Biochemist: The target is UPF0340 protein SN16_07195, from Staphylococcaceae.

Target sequence: MNEEFARLKNDLDVLIEQLEASDFFKEGEDLLIGCSTSEVMGHHIGKESSMEVAELIFDAFHQAAERNRLNIMFQGCEHINRAVTMEYDVARAHKYPPVSVVPHRSAGGSLSEYAYHHLSRPVVVEHAAADRGVDIGQTLIGMHLHHVAVPFRVEQKTVGKANVTLAYSRPKLIGGPRANY

Starting binder: SDDEEEIEEAEERLLQFVGSIPAAFYRWLYLKGYSEEEEEELIAEFQAWKDALYQRELRKIRGR

Here is the predicted structure of the unmutated complex.
């Protein structure tokens, strides 16, 4: 493992440790991960490096999801309409119909491809409404967060060269004495 | 070596092919609306078949 990958792994470990130490992970909830491997490594990364980064990120979050009993989901890139990869059981429970898309690094993003081939019962769905989101590299995960998405903050701001943004879902604030219909 | 590179490439192609099979299966399973018990039986049969296919083809690539 070269020095750059060791630093990436450390960034991930620190980030996940901070998420676990906070009220971010809640058992039974859906966790959406979006990641641009080119943002993590900088532009012009090679095919092999992209999949190695995807593996590091997948392993870190998949293991965290297992420890915290979360339903993990992985957002694809815009070439597959940012379709979301998850376990069949999760899709069935939410009544998310699977589609025929199979993520590929050239058309779905490296993280989605890696996840699809390493989940037990992989499916891809067009849209999800997740409870928590981790966005590594500004991938616009908000379209798949259950309304209303609210920023969450921890001390670790980056993974490699990519900015990290976090969000949780809050119930809508509607109704009350001042609501007029 | 070239032989090792060819084996690695063949293994990657096999993994991609076998990995592509679940998309059609799980979409069909969802649309048919089987009971949970029937789904678990079908998934177990599917996974066993897919794993057997992968292992058989992997042995061919590795010369066993």

Structural biologist: Every structure and outcome here is predicted by computer rather than measured.

Biochemist: In the binder's second helix, E39 lies against the target's Y88 and R92, hydrogen-bonding to the tyrosine and forming a salt bridge with the arginine. Does E39→F diminish predicted binding?

Structural biologist: Yes, greatly, and the mutant has no reliable placement on the target. Phenylalanine can make neither polar bond, which probably explains the loss.

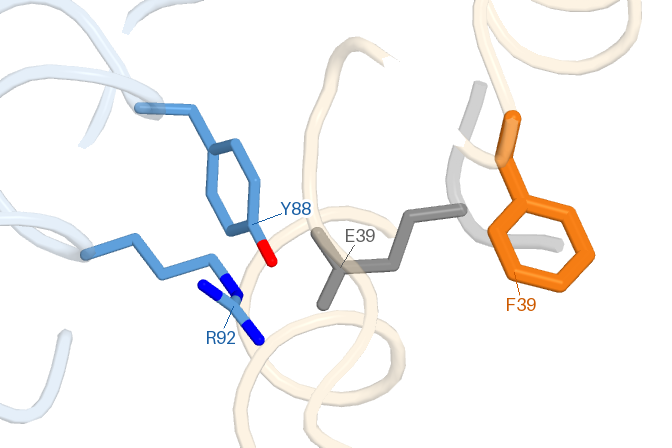
E39→F beside target Y88 and R92, with the old side chain gray, the new one orange and target residues blue. The close-ups each come from a single predicted structure, whose polar contacts are dashed; the discussion ignores those that don't recur across predictions.

Biochemist: Y26, in the first helix, rests against the target's Y88, R121 and V123. Any benefit from Y26→I?

Structural biologist: None. It's a large predicted liability, with no convincing bound structure. Isoleucine is hydrophobic, but presumably too short and branched to replace a broad, flat ring.

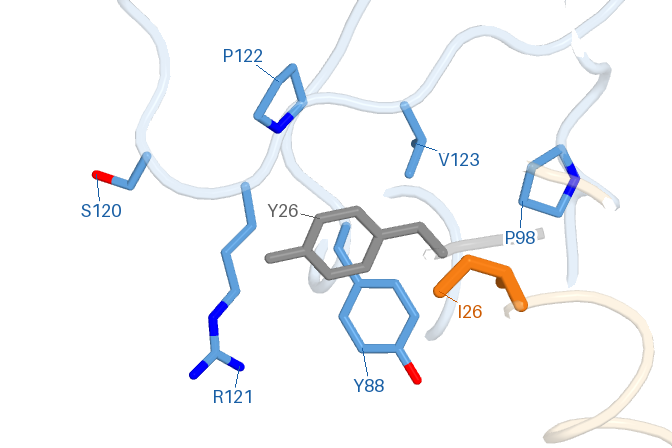
Y26→I near target Y88, R121 and V123.

Biochemist: Binder G19 hydrogen-bonds through its backbone to target Y116, R27 bonds to the backbone of target P98, and E36 grazes target R92. How would you classify G19→F, R27→H and E36→Q combined with E39→F?

Structural biologist: Strongly affinity-reducing, by prediction, and the binding geometry is uncertain. E39→F is damaging enough alone, so we learn little about the others.

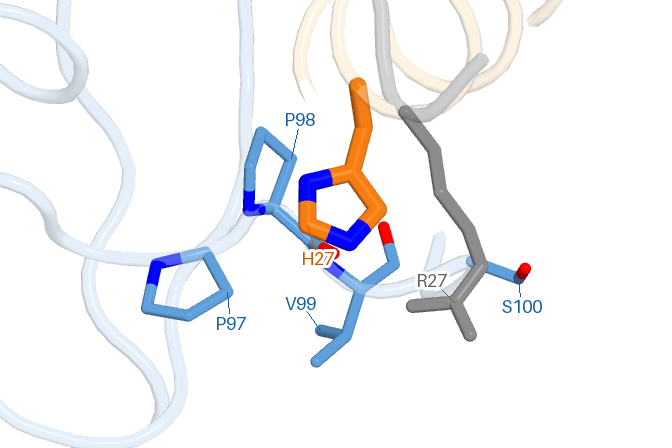
R27→H near target P98, overlaid on the earlier design's pose.

Biochemist: Is Y26→S, at the ring touching target Y88, R121 and V123, a downgrade from the best design so far?

Structural biologist: Yes, a steep predicted downgrade, without a dependable complex. Serine keeps a hydroxyl but loses the ring, suggesting that the aromatic surface matters.

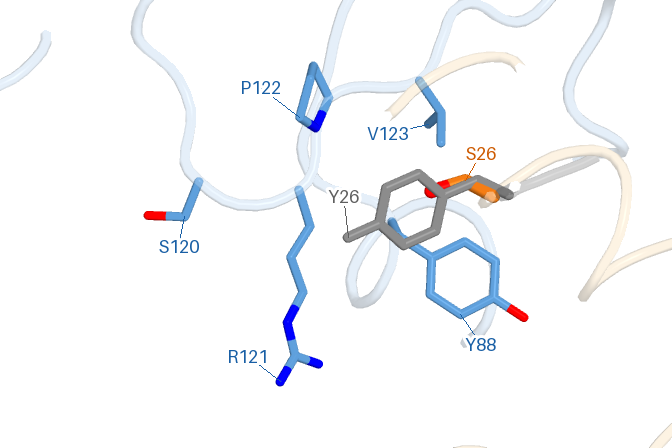
Y26→S near target Y88, R121 and V123, overlaid on the earlier design's pose.

Biochemist: Q16, in the first helix, hydrogen-bonds to target H117. Is binding diminished by Q16→L?

Structural biologist: No, predicted binding is about the same. Leucine leans on target H104 instead, perhaps trading the hydrogen bond for a nonpolar contact of similar worth. We keep the starting design.

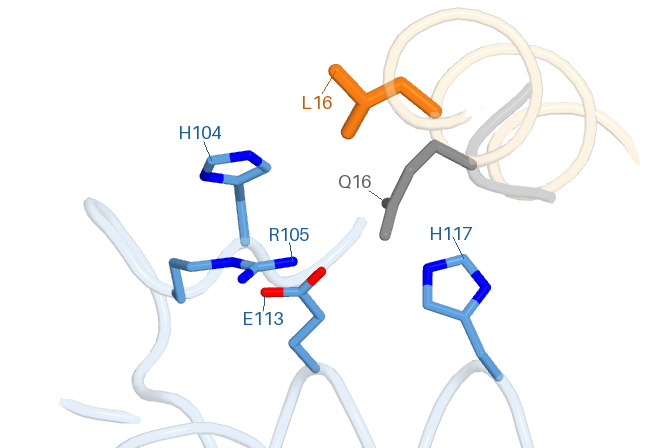
Q16→L near target H104 and H117.

Biochemist: Is anything gained from E39→M, replacing the glutamate bonded to target Y88 and R92?

Structural biologist: No, the predicted cost is large, and the binder's position becomes unclear. Methionine is flexible and similar in length, so the missing carboxylate looks like the problem.

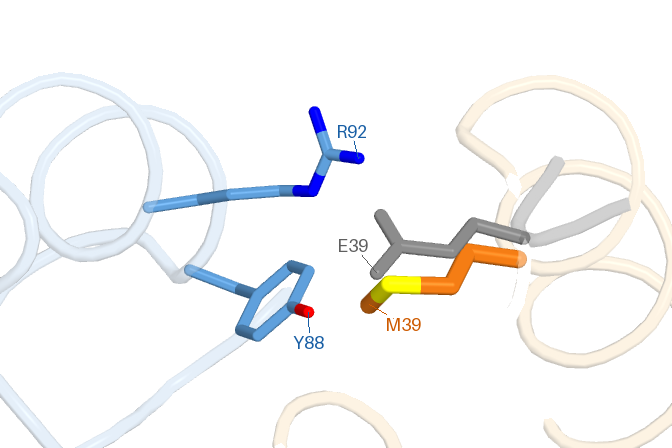
E39→M near target Y88 and R92, overlaid on the earlier design's pose.

Biochemist: Y26→R puts a cation where the ring meets target Y88, R121 and V123. Is that affinity-enhancing, affinity-reducing or neutral?

Structural biologist: It is predicted to reduce affinity sharply, leaving no trustworthy arrangement. The ring is again missing, and positive charge beside R121 may add repulsion.

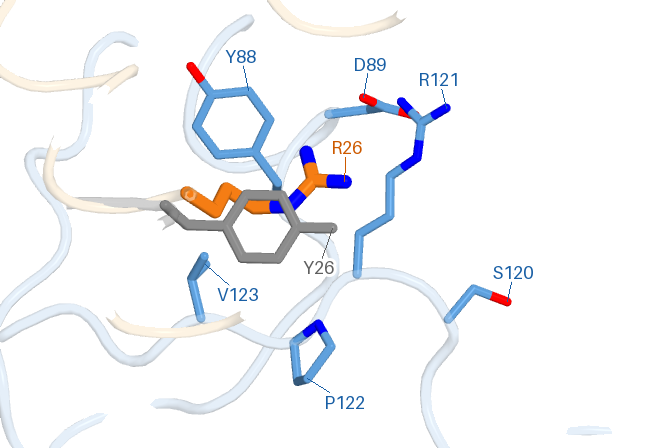
Y26→R near target Y88, R121 and V123, overlaid on the earlier design's pose.

Biochemist: Binder E12 forms a salt bridge with target R105, R27 bonds to the P98 backbone, and L29 touches Y88. Binder Y30 covers Y88 and the target's K95–P98 loop, hydrogen-bonding to the K95 backbone. Should E12→L, R27→M, L29→D and Y30→H together count as a downgrade?

Structural biologist: Yes, a severe one in the predictions, with no clear docking. Polar partners go, a charge replaces leucine and the ring shrinks, but I can't apportion the blame.

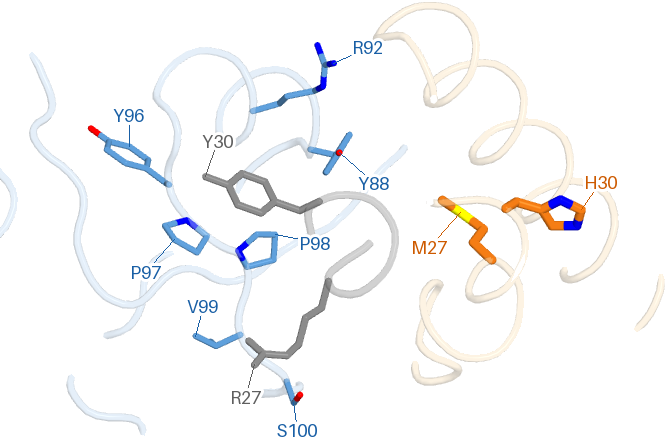
Y30→H and R27→M near target Y88, Y96, P97 and P98, overlaid on the earlier design's pose.

Biochemist: Binder S35, in the connecting loop, and E36 only brush target R92. Do S35→A and E36→A diminish binding when joined by Y26→P at the Y88 contact and R27→K at the P98 contact?

Structural biologist: Yes, modelled binding falls heavily and the placement is unreliable. Proline removes the ring and may distort the helix, making it the likeliest cause, though it isn't isolated.

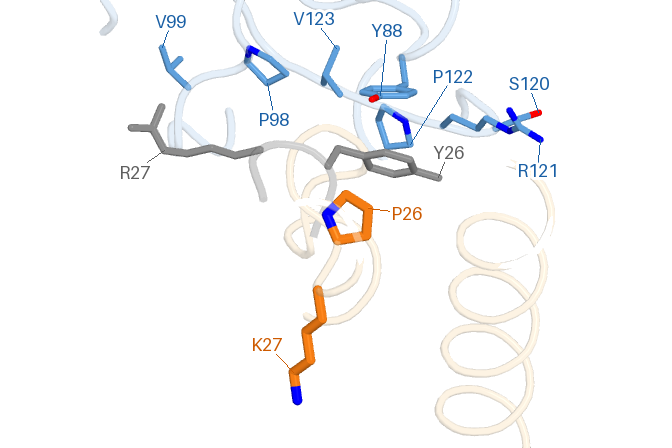
Y26→P and R27→K near target Y88, P98 and R121, overlaid on the earlier design's pose.

Biochemist: I43, in the second helix, rests on target R121. Any benefit from I43→F with E12→Q, Y26→R and E36→D, which alter contacts with target R105, Y88 and R92?

Structural biologist: None. The set is a major predicted liability and yields no credible complex. Y26→R alone could account for that.

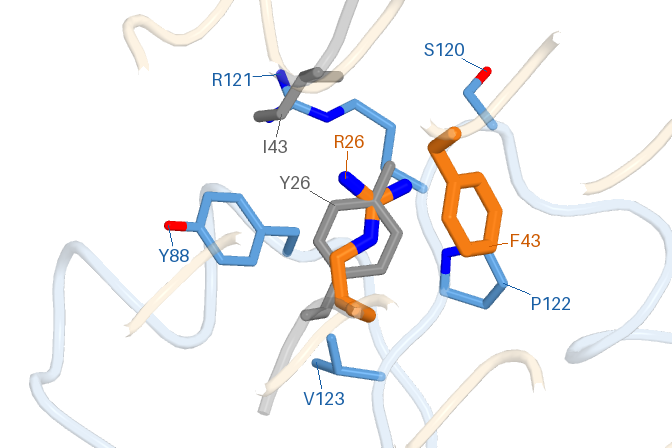
Y26→R and I43→F near target Y88, R121 and V123.

Biochemist: S20, in the first helix, lightly touches target V102 and Y116. How do you classify S20→A?

Structural biologist: As affinity-enhancing in the predictions, so we carry it forward. Alanine still just grazes V102, while binder Y30 gains contact with R92 and E39 loses its close packing there. Those shifts don't clearly explain the gain, though alanine may stabilize the helix.

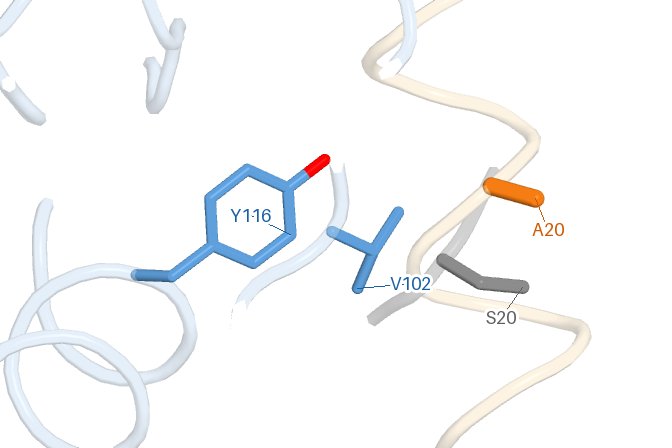
S20→A near target V102 and Y116.

Biochemist: In this design, L15 lies against target H117 and Q16 against H104, while V18 and K50 have no steady partners. Is combining L15→V, Q16→M, V18→A and K50→E a downgrade?

Structural biologist: No, a predicted upgrade, and all four stay. Methionine keeps the H104 contact, valine touches H117 more lightly, and the other two still make no steady contact. The contacts offer no clear reason, and no single mutation can take the credit.

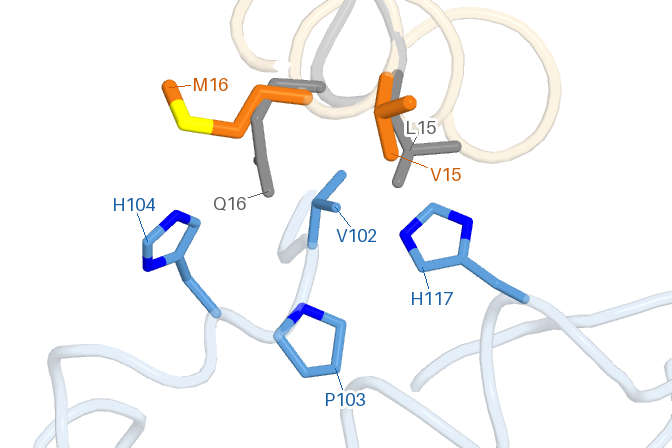
Q16→M and L15→V near target H104 and H117.

Biochemist: Binder V15 now skims target H117, A20 skims V102, R27 bonds to the P98 backbone, and I43 sits against Y88 and R121. Do V15→F, A20→K, R27→G and I43→G together diminish binding?

Structural biologist: Yes, greatly, as computed. Phenylalanine reaches target E113 and H117, and lysine only brushes V102, while the glycines give up the hydrogen bond and most of the packing. Those losses, plus less stable helices, may outweigh the added contact.

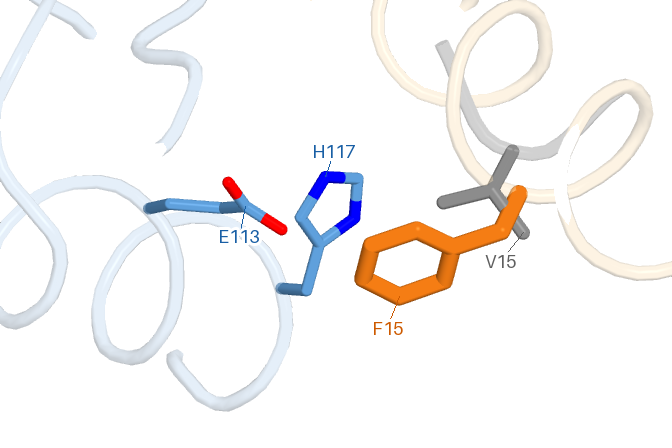
V15→F near target E113 and H117.

Biochemist: Y26 still rests on target Y88, R121 and V123. Does Y26→R bring any benefit in this background?

Structural biologist: None. It remains a large predicted liability with no well-defined bound position. The changes elsewhere apparently can't compensate for the ring.

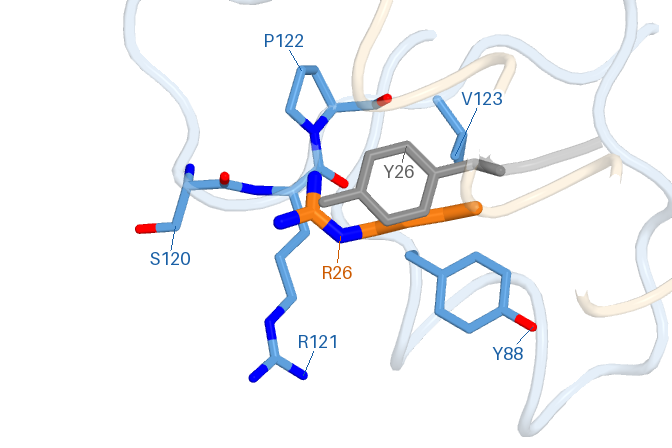
Y26→R near target Y88, R121 and V123, overlaid on the earlier design's pose.

Biochemist: How would you classify I43→F alone, replacing the isoleucine against target Y88 and R121?

Structural biologist: Predicted to be affinity-reducing, though less drastically. Phenylalanine keeps both partners, binder Y26 gains contact with P122, and E36 forms a salt bridge with R92. However, binder Q47 loses its hydrogen bond to the target's S120 backbone. The larger side chain may nudge the second helix out of position.

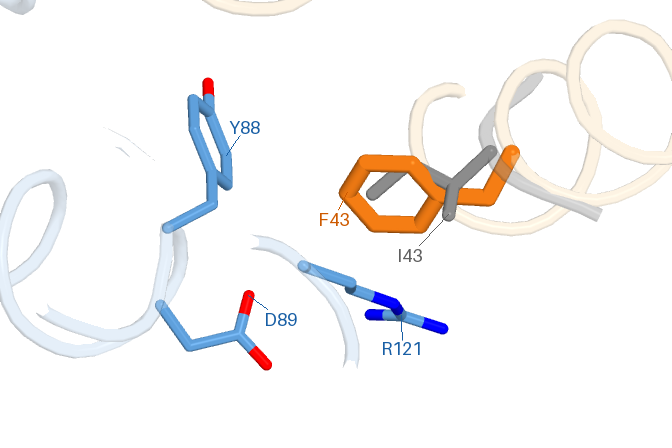
I43→F near target Y88 and R121.

Biochemist: P22, in the first helix, makes only glancing contact with target Y116. Is P22→K a downgrade from the best design so far?

Structural biologist: No, it's a predicted upgrade, and we keep it. Lysine lies against target P122. Its long carbon chain may suit that ring, and removing proline may also regularize the helix.

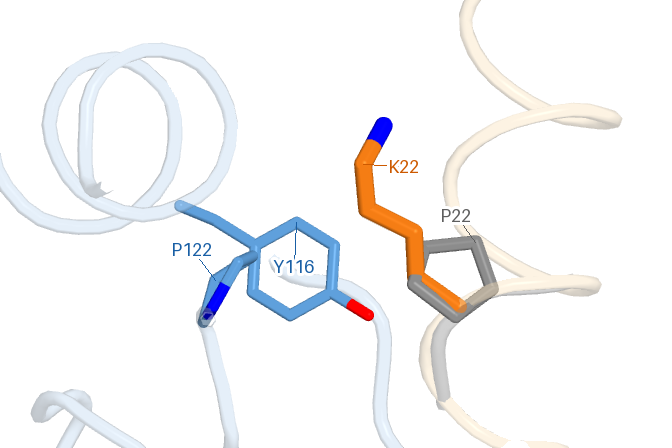
P22→K near target Y116 and P122.

Biochemist: Binder R27 bonds to the target's P98 backbone, E39 to Y88 and R92, and Q47 to the S120 backbone. Binder E40 pairs with R121 but sits near the like-charged D89. Is binding diminished by R27→Q, E39→D, E40→A and Q47→E together?

Structural biologist: Yes, the predicted drop is large. Glutamine keeps the P98 bond, nestles against that proline and adds a bond to S100, and binder E12 gains a salt bridge with R105. But D39 only grazes Y88 and R92, A40 has no steady partner, and E47 merely brushes R121. Binder Y30 and Y34 also lose backbone hydrogen bonds to Y88 and R92. The second helix's lost polar contacts probably dominate, though no mutation is isolated.

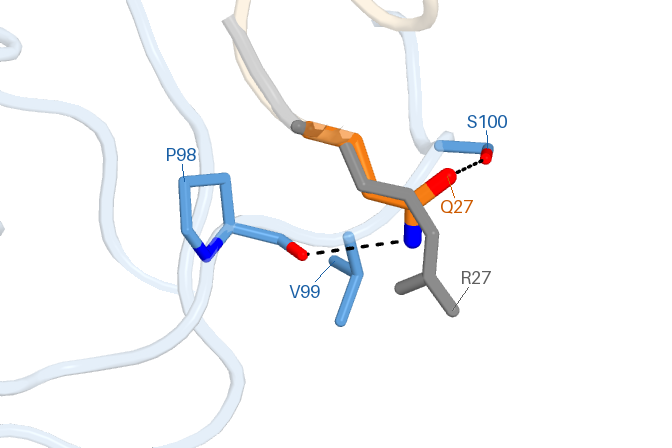
R27→Q near target P98, V99 and S100.

Biochemist: Which design comes out best overall?

Structural biologist: The one carrying L15→V, Q16→M, V18→A, S20→A, P22→K and K50→E. It is predicted to bind far better than the start, with a confidently modelled interface.

Final binder: SDDEEEIEEAEERLVMFAGAIKAAFYRWLYLKGYSEEEEEELIAEFQAWEDALYQRELRKIRGR

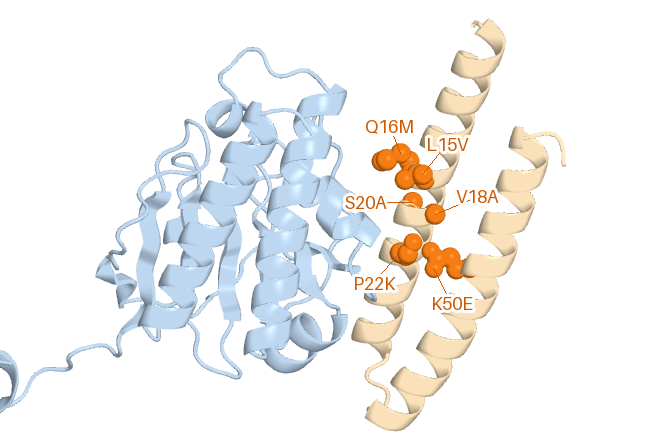
The final complex, with the target pale blue, the binder pale orange and side chains that differ from the start as orange spheres.

Biochemist: What does this target want from a binder?

Structural biologist: The predictions favor tyrosine at binder position 26, spanning target Y88, R121 and V123, and glutamate at 39, bonded to Y88 and R92. Aspartate may be too short there. At 43 they prefer isoleucine to the bulkier phenylalanine.

Binder Y30 covers the target's K95–P98 loop, R27 and Q47 bond to target backbone, E40 pairs with R121, and the G19 and A23 backbones bond to Y116. These look worth keeping, although none is changed alone.

The predicted gains come around that core, including alanine at 20 and lysine at 22, while position 16 tolerates a nonpolar side chain against H104. Avoid losing the ring at 26 or the carboxylate at 39, and be wary of introducing glycine or proline into the contacting helices.